# Swapping residues in a minibinder against 2-(3-amino-3-carboxypropyl)histidine synthase

The binder covered an exposed strand edge, with its flanking loops and helices, on 2-(3-amino-3-carboxypropyl)histidine synthase from a Candidatus Woesearchaeota archaeon. All structures and binding effects described here were computed, not measured.

Target sequence: MRLEFIDVKFKKQIILPKEYLEQLPKKVMLFLNIQFHDQYESIKKQLESCGIIVHTTRPKHAWHDGQILGCSVEDWSAVDAEGFVYIGDGLFHPKALLFKNDRPVFIFDPKTEKTRVLTREDITAIVRSRQGAKATFLVSKQVGVLITTKYGQSRLEPAIKLQEKFPDKTFHFLLADVIDFSKLEDFPFIEVFVNTACPRVMDDFEKVPRPMVNLDELGIVW

Starting binder, 87 residues: MRVRIQIGDEKYEKDLEPNQPPLERLDGKGVSASRVGNSIYIYIPNLNMSLIITDKPVKPTLKSDDKSIEVTSTYVGDDLDVKIKIS

The predicted pose of the binder on its target:
Amino acid sequence: MRLEFIDVKFKKQIILPKEYLEQLPKKVMLFLNIQFHDQYESIKKQLESCGIIVHTTRPKHAWHDGQILGCSVEDWSAVDAEGFVYIGDGLFHPKALLFKNDRPVFIFDPKTEKTRVLTREDITAIVRSRQGAKATFLVSKQVGVLITTKYGQSRLEPAIKLQEKFPDKTFHFLLADVIDFSKLEDFPFIEVFVNTACPRVMDDFEKVPRPMVNLDELGIVW
Amino acid sequence: MRVRIQIGDEKYEKDLEPNQPPLERLDGKGVSASRVGNSIYIYIPNLNMSLIITDKPVKPTLKSDDKSIEVTSTYVGDDLDVKIKIS
Repeated sequence: MRLEFIDVKFKKQIILPKEYLEQLPKKVMLFLNIQFHDQYESIKKQLESCGIIVHTTRPKHAWHDGQILGCSVEDWSAVDAEGFVYIGDGLFHPKALLFKNDRPVFIFDPKTEKTRVLTREDITAIVRSRQGAKATFLVSKQVGVLITTKYGQSRLEPAIKLQEKFPDKTFHFLLADVIDFSKLEDFPFIEVFVNTACPRVMDDFEKVPRPMVNLDELGIVW
Repeated sequence: MRVRIQIGDEKYEKDLEPNQPPLERLDGKGVSASRVGNSIYIYIPNLNMSLIITDKPVKPTLKSDDKSIEVTSTYVGDDLDVKIKIS
């Protein structure tokens, strides 16, 4: 597979349609896909020209204000904003925001110029599935923890924090370069698994034959 | 299968049968290992940690602010060598 960096910037100046601007609440947080990050201030000014207050923030591990990177899914409930403005293509980051936040995401795709509003109702099946997996974790005694060694993603701190927060559970750490989900069937005594890798693995959870939760669903920051 | 485990300067060695748990104690310090299929289960009490080493070689490094744990596993024929370095 050929690796290509997605740092090629979108050259066309993004102009938000009047109809899009008119539907926005008065207080928003602004997020951009990485390929549009150099237009943050221009887009912020367009919003402010319509009387919209834009709360500026820089998510953890982001290099630019309003940037969302794959694993940076945060709870923004402390910010006084009524919704999120997301400039980008695809629905992954909007859905990730909704998983952690109970406020609408107003999407503008600069390439197609289409708009969309997503709410928590649009991800109800995912939310319900994740609540079920978390309930299974809470009642389980034997817990497996999946730790991939790829790309420096292995951390000891999640193991320490899990043991501290759930001292009544037994944790079994599965260390692998590439996690082979079929191998999880070798451990029938393990009732539930904890994923410590990027939450994007969540889209592959339907292929996992065992109950699985993400580390951040357990309230562990790492 | 002969399993050789080195943790720091301490070495442990045992023939492990392909059985489900319980863990078999290797020394007076509570380190234990057992075999589940082609995977090796190792309990390290001073870290309060259970490790599962699958049938593929791995070289993970687990890090915290003041500790790192490097695990290396290698098959030598049907035998498994596991080296755990704590620093």

At the outset, binder Ser50 and Ile52, in the fifth strand, formed backbone hydrogen bonds with target Phe173 and Leu175. The following binder loop ran past target Lys183, Ala176 and Leu156. Each step made one swap in the reference, the best design up to that point.

## 1. Asparagine 48 to lysine

The swap was predicted to be tolerated, with no real gain. Binder Asn48, in the fifth strand, had hydrogen-bonded through its backbone to Gln163 on a target helix. Lysine kept that bond, which needs no particular side chain. The reference stayed as it was.

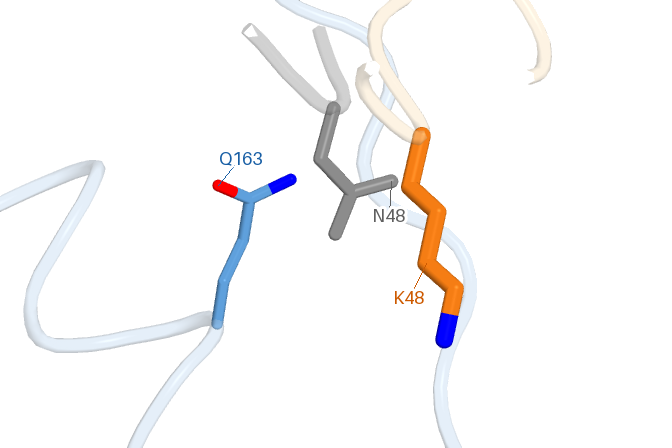
Asparagine 48 to lysine beside target Gln163, with the old side chain gray, the new one orange and target residues blue. Here and below, any dashes link polar atoms that lie close in one sampled model; the text goes by what most predictions agree on, which may be fewer bonds.

## 2. Asparagine 48 to serine

This variant ran level with the reference in silico. Serine only grazed target Gln163, and binder Val58 and Pro60 lost contact with target Ala176 and Leu175, respectively. The Gln163 bond therefore seemed dispensable. Asparagine was retained.

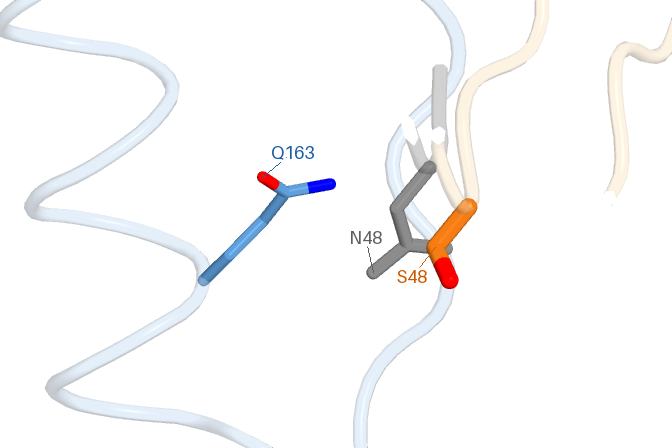
Asparagine 48 to serine, with target Gln163.

## 3. Lysine 63 to methionine

Predicted binding was essentially unchanged. In the binder loop, methionine preserved lysine's backbone bond with target Leu156 and added another with Ser154, while binder Thr61 picked up target Gln153 and Ser154. The positive charge appeared unnecessary, but the added contacts brought no advantage, so lysine stayed.

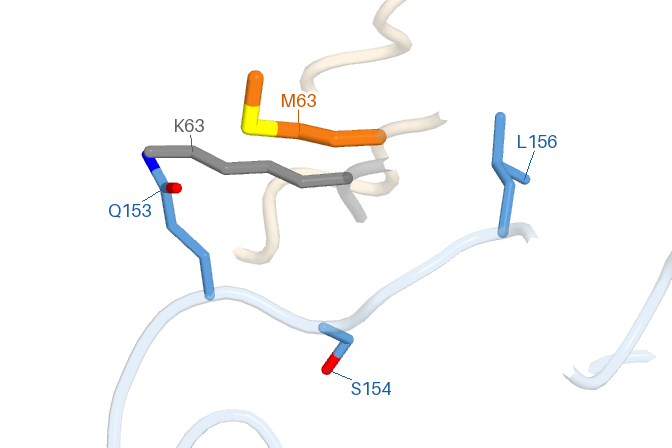
Lysine 63 to methionine near target Gln153, Ser154 and Leu156.

## 4. Leucine 62 to tyrosine

The variant outperformed the reference in silico and replaced it. Leucine had rested against target Ile147, Ser154 and Leu156, whereas tyrosine lay along the helix at Leu156, Glu157 and Ile160. Binder Lys59 and Thr61 gained backbone bonds to target Ser154 and Leu156, respectively. A broad ring with a polar tip suits such a mixed surface, though the benefit may have come from reseating the loop.

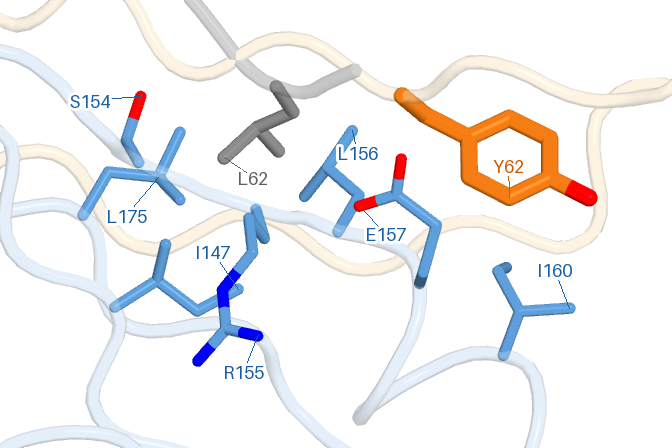
Leucine 62 to tyrosine among target Ile147, Ser154, Leu156, Glu157 and Ile160.

## 5. Proline 60 to arginine

By the model, this variant was far less likely to bind, and it was dropped. Proline had nestled against target Leu156 and Leu175; with arginine, no reliable bound arrangement emerged. Losing the ring may have loosened the binder loop, and a long charged side chain was probably a poor match for two leucines.

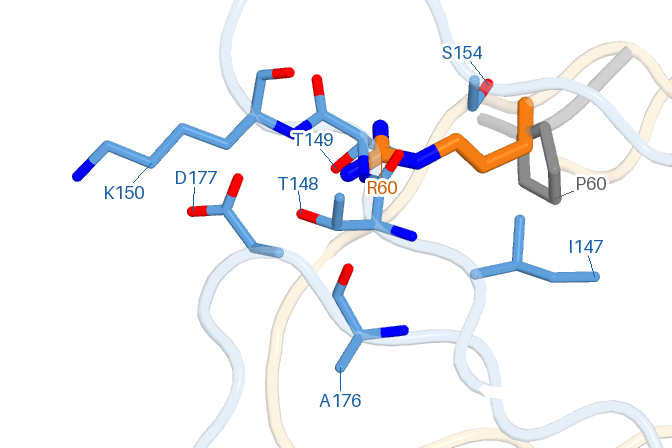
Proline 60 to arginine, laid onto the earlier pose, near target Ile147, Thr149, Ser154 and Asp177.

## 6. Leucine 51 to lysine

A large predicted loss followed. Binder Leu51, within the pairing strand, had leaned on the ring of target Phe173, and the lysine variant could not be placed with confidence. Burying a charge against a nonpolar surface is costly, which plausibly explained the result. Leucine remained.

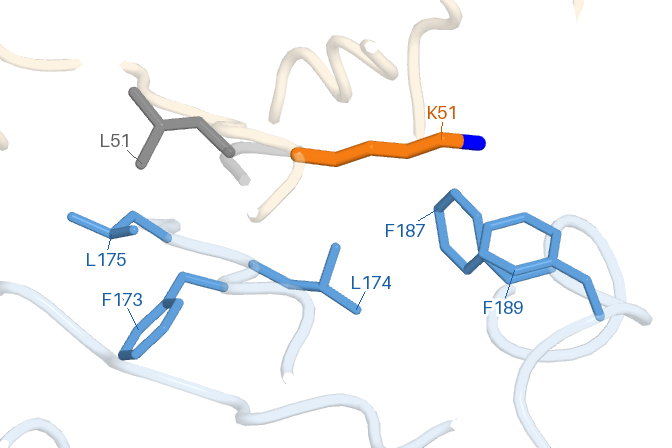
Leucine 51 to lysine, with target Phe173, Leu174 and Leu175.

## 7. Isoleucine 52 to arginine

This swap was predicted to be severely damaging and was discarded. Binder Ile52 had both bonded to the backbone of target Phe173 and Leu175 and set its side chain against Leu174 and Phe187. The model found no convincing complex for arginine, whose length and charge likely clashed with this hydrophobic patch.

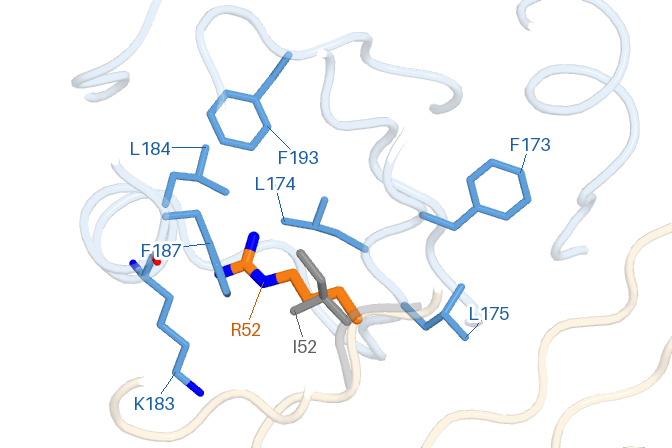
Isoleucine 52 to arginine, laid onto the earlier pose, near target Leu174, Lys183 and Phe187.

## 8. Lysine 63 to glycine

Glycine was predicted to diminish binding sharply, so lysine was kept. In the current reference, binder Lys63 merely brushed target Glu157, yet the variant had no dependable docked position. The contacts did not explain this. Since methionine had been tolerated earlier, glycine's backbone flexibility was a likelier cause than the missing charge.

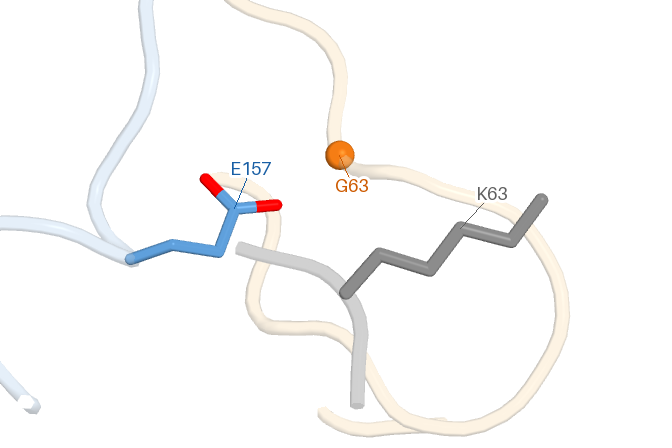
Lysine 63 to glycine beside target Glu157.

## 9. Threonine 54 to valine

The result was a large predicted gain, and the variant became the reference. Just beyond the binder's pairing strand, threonine had hardly reached target Leu175 and Ala176. Valine settled against target Leu174 and Lys183 and formed a backbone bond with Leu175. Binder Tyr62 also gained a backbone bond with target Leu156, although Lys59 and Pro60 in the binder loop gave up contacts. Exchanging a hydroxyl for a methyl preserves the branched shape while making burial easier, which probably let the strand pairing extend.

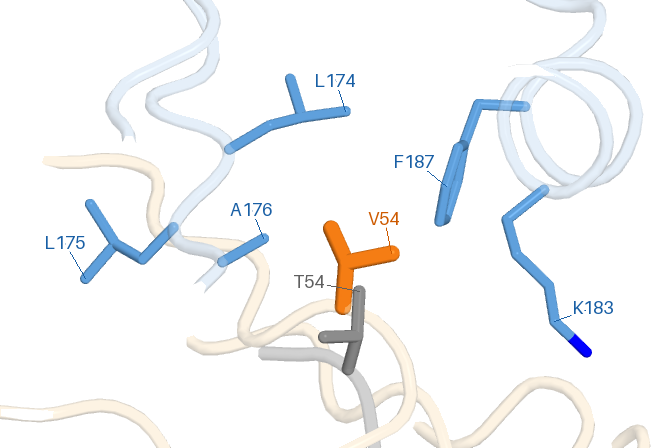
Threonine 54 to valine among target Leu174, Leu175, Ala176 and Lys183.

## 10. Valine 36 to isoleucine

The model judged binding about equally likely. From the binder's third strand, valine had touched target Asp186, and the longer isoleucine also reached Phe187 and Phe189. However, binder residues 61 to 63 lost contacts with target Ser154, Leu156 and Ile160, perhaps cancelling any benefit. Valine stayed.

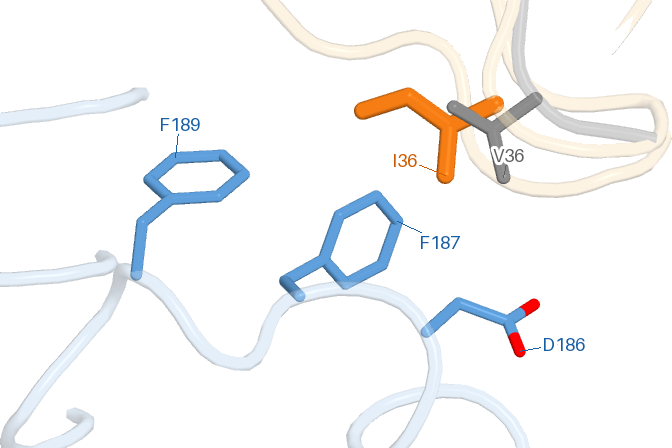
Valine 36 to isoleucine near target Asp186, Phe187 and Phe189.

## 11. Isoleucine 52 to methionine

The variant underperformed badly in silico and was set aside. Methionine kept isoleucine's backbone bonds and its contacts with target Leu174 and Phe187, and extended to His172, Phe189 and Ile190. Meanwhile, binder Val58 left target Ala176, and binder Tyr62 lost its backbone bond with Leu156. Together with the arginine result, this suggested that the site favored a compact, branched side chain, and that hydrophobicity alone was not enough.

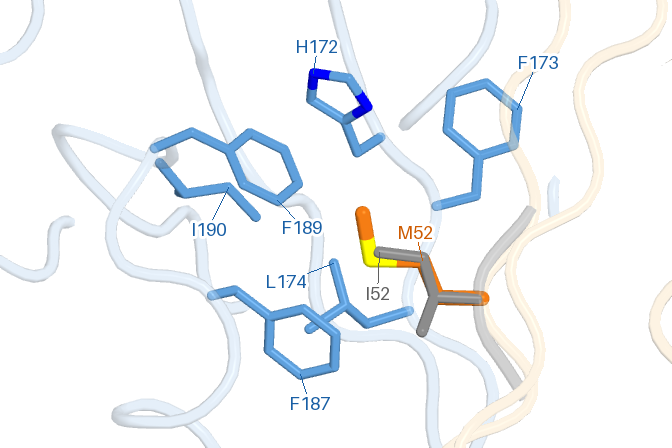
Isoleucine 52 to methionine among target His172, Leu174, Phe187, Phe189 and Ile190.

## 12. Valine 58 to alanine

Trimming this loop residue was predicted to be highly damaging. Valine had covered target Leu175 and Ala176, but alanine made no lasting contact. Farther away, binder Val36 and Ser39 lost target Asp186 and Phe187, and binder Tyr41 lost its hydrogen bond to His172. Valine, which was retained, may have acted as an anchor that positioned the whole binder.

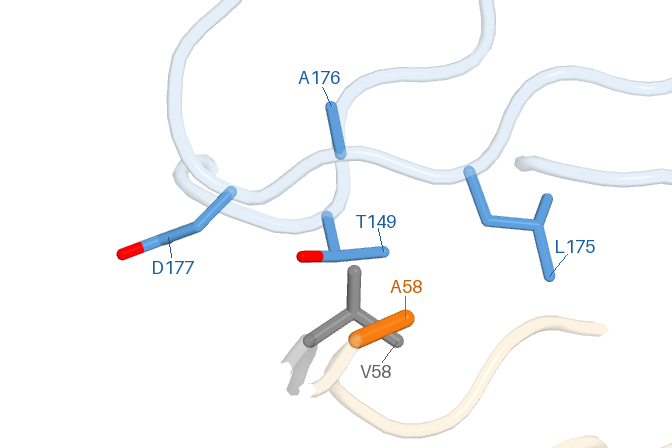
Valine 58 to alanine, with target Leu175 and Ala176.

## 13. Tyrosine 62 to arginine

Neither a gain nor a loss was predicted. By now, binder Tyr62 engaged the target through backbone bonds with Ser154 and Leu156. Arginine kept the first and lay against target Arg155, while other contacts shifted around Phe173 and Leu175. The ring thus seemed inessential in this reference, though it was carried forward.

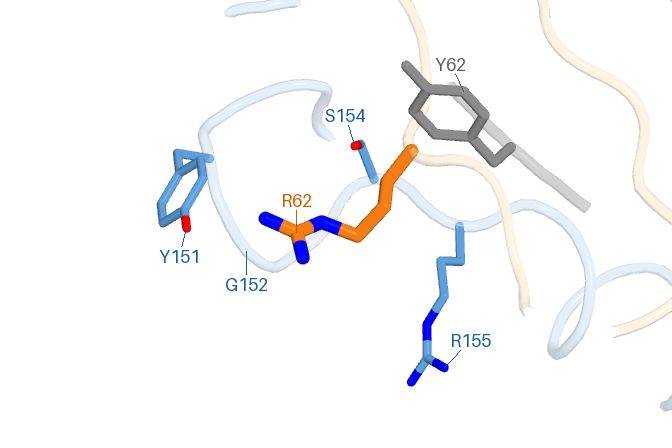
Tyrosine 62 to arginine near target Ser154 and Arg155, with the old binder laid onto the new pose.

## 14. Serine 50 to phenylalanine

This variant was less likely to bind, by the model, and was not adopted. In the pairing strand, serine had hydrogen-bonded to target His172. Phenylalanine instead rested on Thr170 and His172, keeping the backbone bond with Phe173. Binder Tyr41 lost its packing against His172, hinting that the rigid ring crowded this spot.

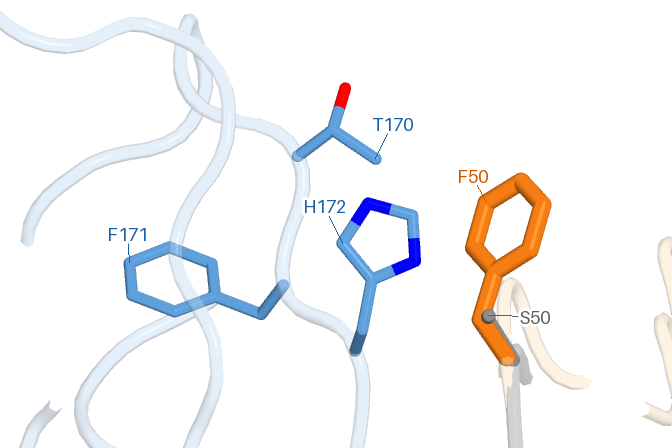
Serine 50 to phenylalanine beside target Thr170, Phe171 and His172.

## 15. Serine 50 to glutamine

Glutamine was predicted to be tolerated, leaving the reference unchanged. It also lacked serine's hydrogen bond to target His172, but still touched that residue and paired with the Phe173 backbone. Phenylalanine's penalty therefore probably reflected its bulk or nonpolar character more than the missing bond.

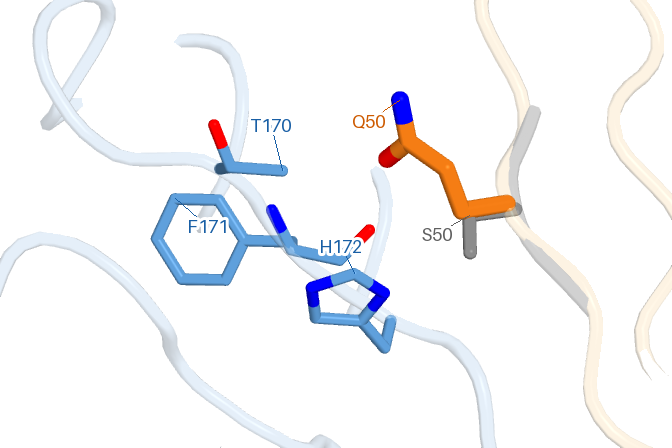
Serine 50 to glutamine beside target Thr170, Phe171 and His172.

## 16. Threonine 61 to valine

The swap was predicted to boost binding and entered the reference. In the binder loop, threonine had contacted target Ser154 and Leu156; valine held both and added Leu175. Binder Lys63 gained a backbone bond with Leu156, while binder Val71 lost touch with Leu175. As at position 54, a methyl probably suited the leucine-rich surroundings better than a hydroxyl.

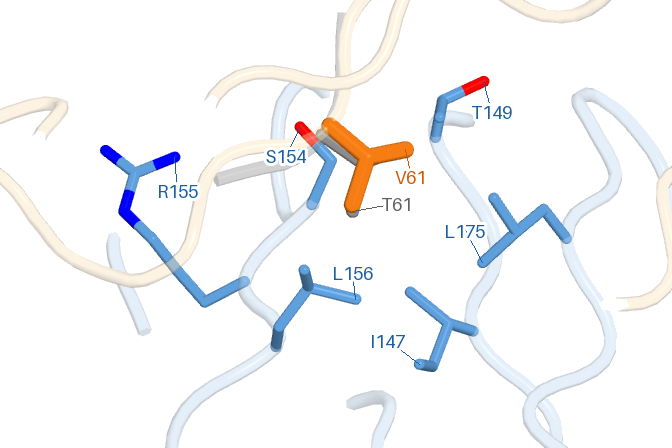
Threonine 61 to valine among target Ser154, Leu156 and Leu175.

## 17. Proline 60 to alanine

A predicted loss kept this swap out of the reference. Proline now only skimmed target Thr149 and Ser154, whereas alanine reached Leu156 and Leu175. However, binder Lys59 lost its hold on target Asp177, and binder Val61 left Leu156. With both arginine and alanine unfavorable, proline's likely role was to shape the loop for its neighbors.

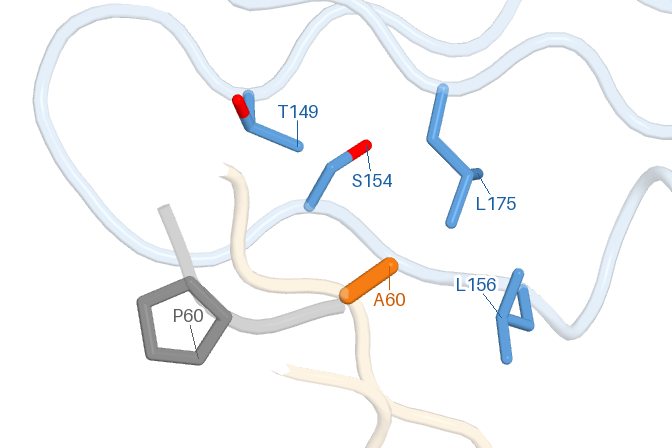
Proline 60 to alanine near target Thr149, Ser154, Leu156 and Leu175, with the old binder laid onto the new pose.

## The resulting design and what the target favors

The best design combined leucine 62 to tyrosine, threonine 54 to valine and threonine 61 to valine. It far outperformed the starting binder in silico, and its interface was predicted with confidence.

Final binder: MRVRIQIGDEKYEKDLEPNQPPLERLDGKGVSASRVGNSIYIYIPNLNMSLIIVDKPVKPVYKSDDKSIEVTSTYVGDDLDVKIKIS

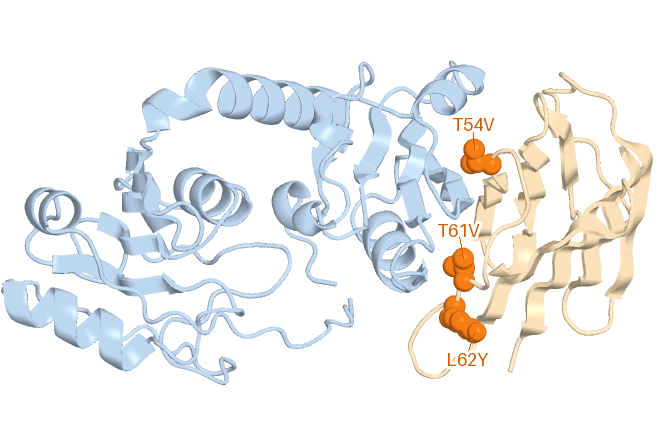
The whole final complex, with the target pale blue, the binder pale orange and the side chains that differ from the start as orange spheres.

The predictions favored a binder that paired its backbone with target Phe173 and Leu175, through positions 50, 52 and 54, and surrounded those bonds with nonpolar side chains. Binder Leu51 covered target Phe173, Ile52 met Leu174 and Phe187, Val54 met Leu174, and Val58 and Val61 both reached Leu175. Compact, branched hydrophobic residues suited this core.

The binder loop made additional backbone bonds with target Ser154, Leu156 and Glu157 through positions 62 and 63. It fared best with proline at 60, and tyrosine or arginine served about equally at 62. Position 50 accepted serine or glutamine, and 48 was permissive. Salt bridges from binder Asp55 and Asp65 to target Lys183 and Arg155 edged the interface, but their value was untested.

The model disfavored positive charge at binder positions 51 and 52, methionine at 52, a shortened side chain at 58, phenylalanine at 50, replacing Pro60 and glycine at 63. Extra contacts alone did not ensure a predicted gain, particularly when contacts elsewhere were lost.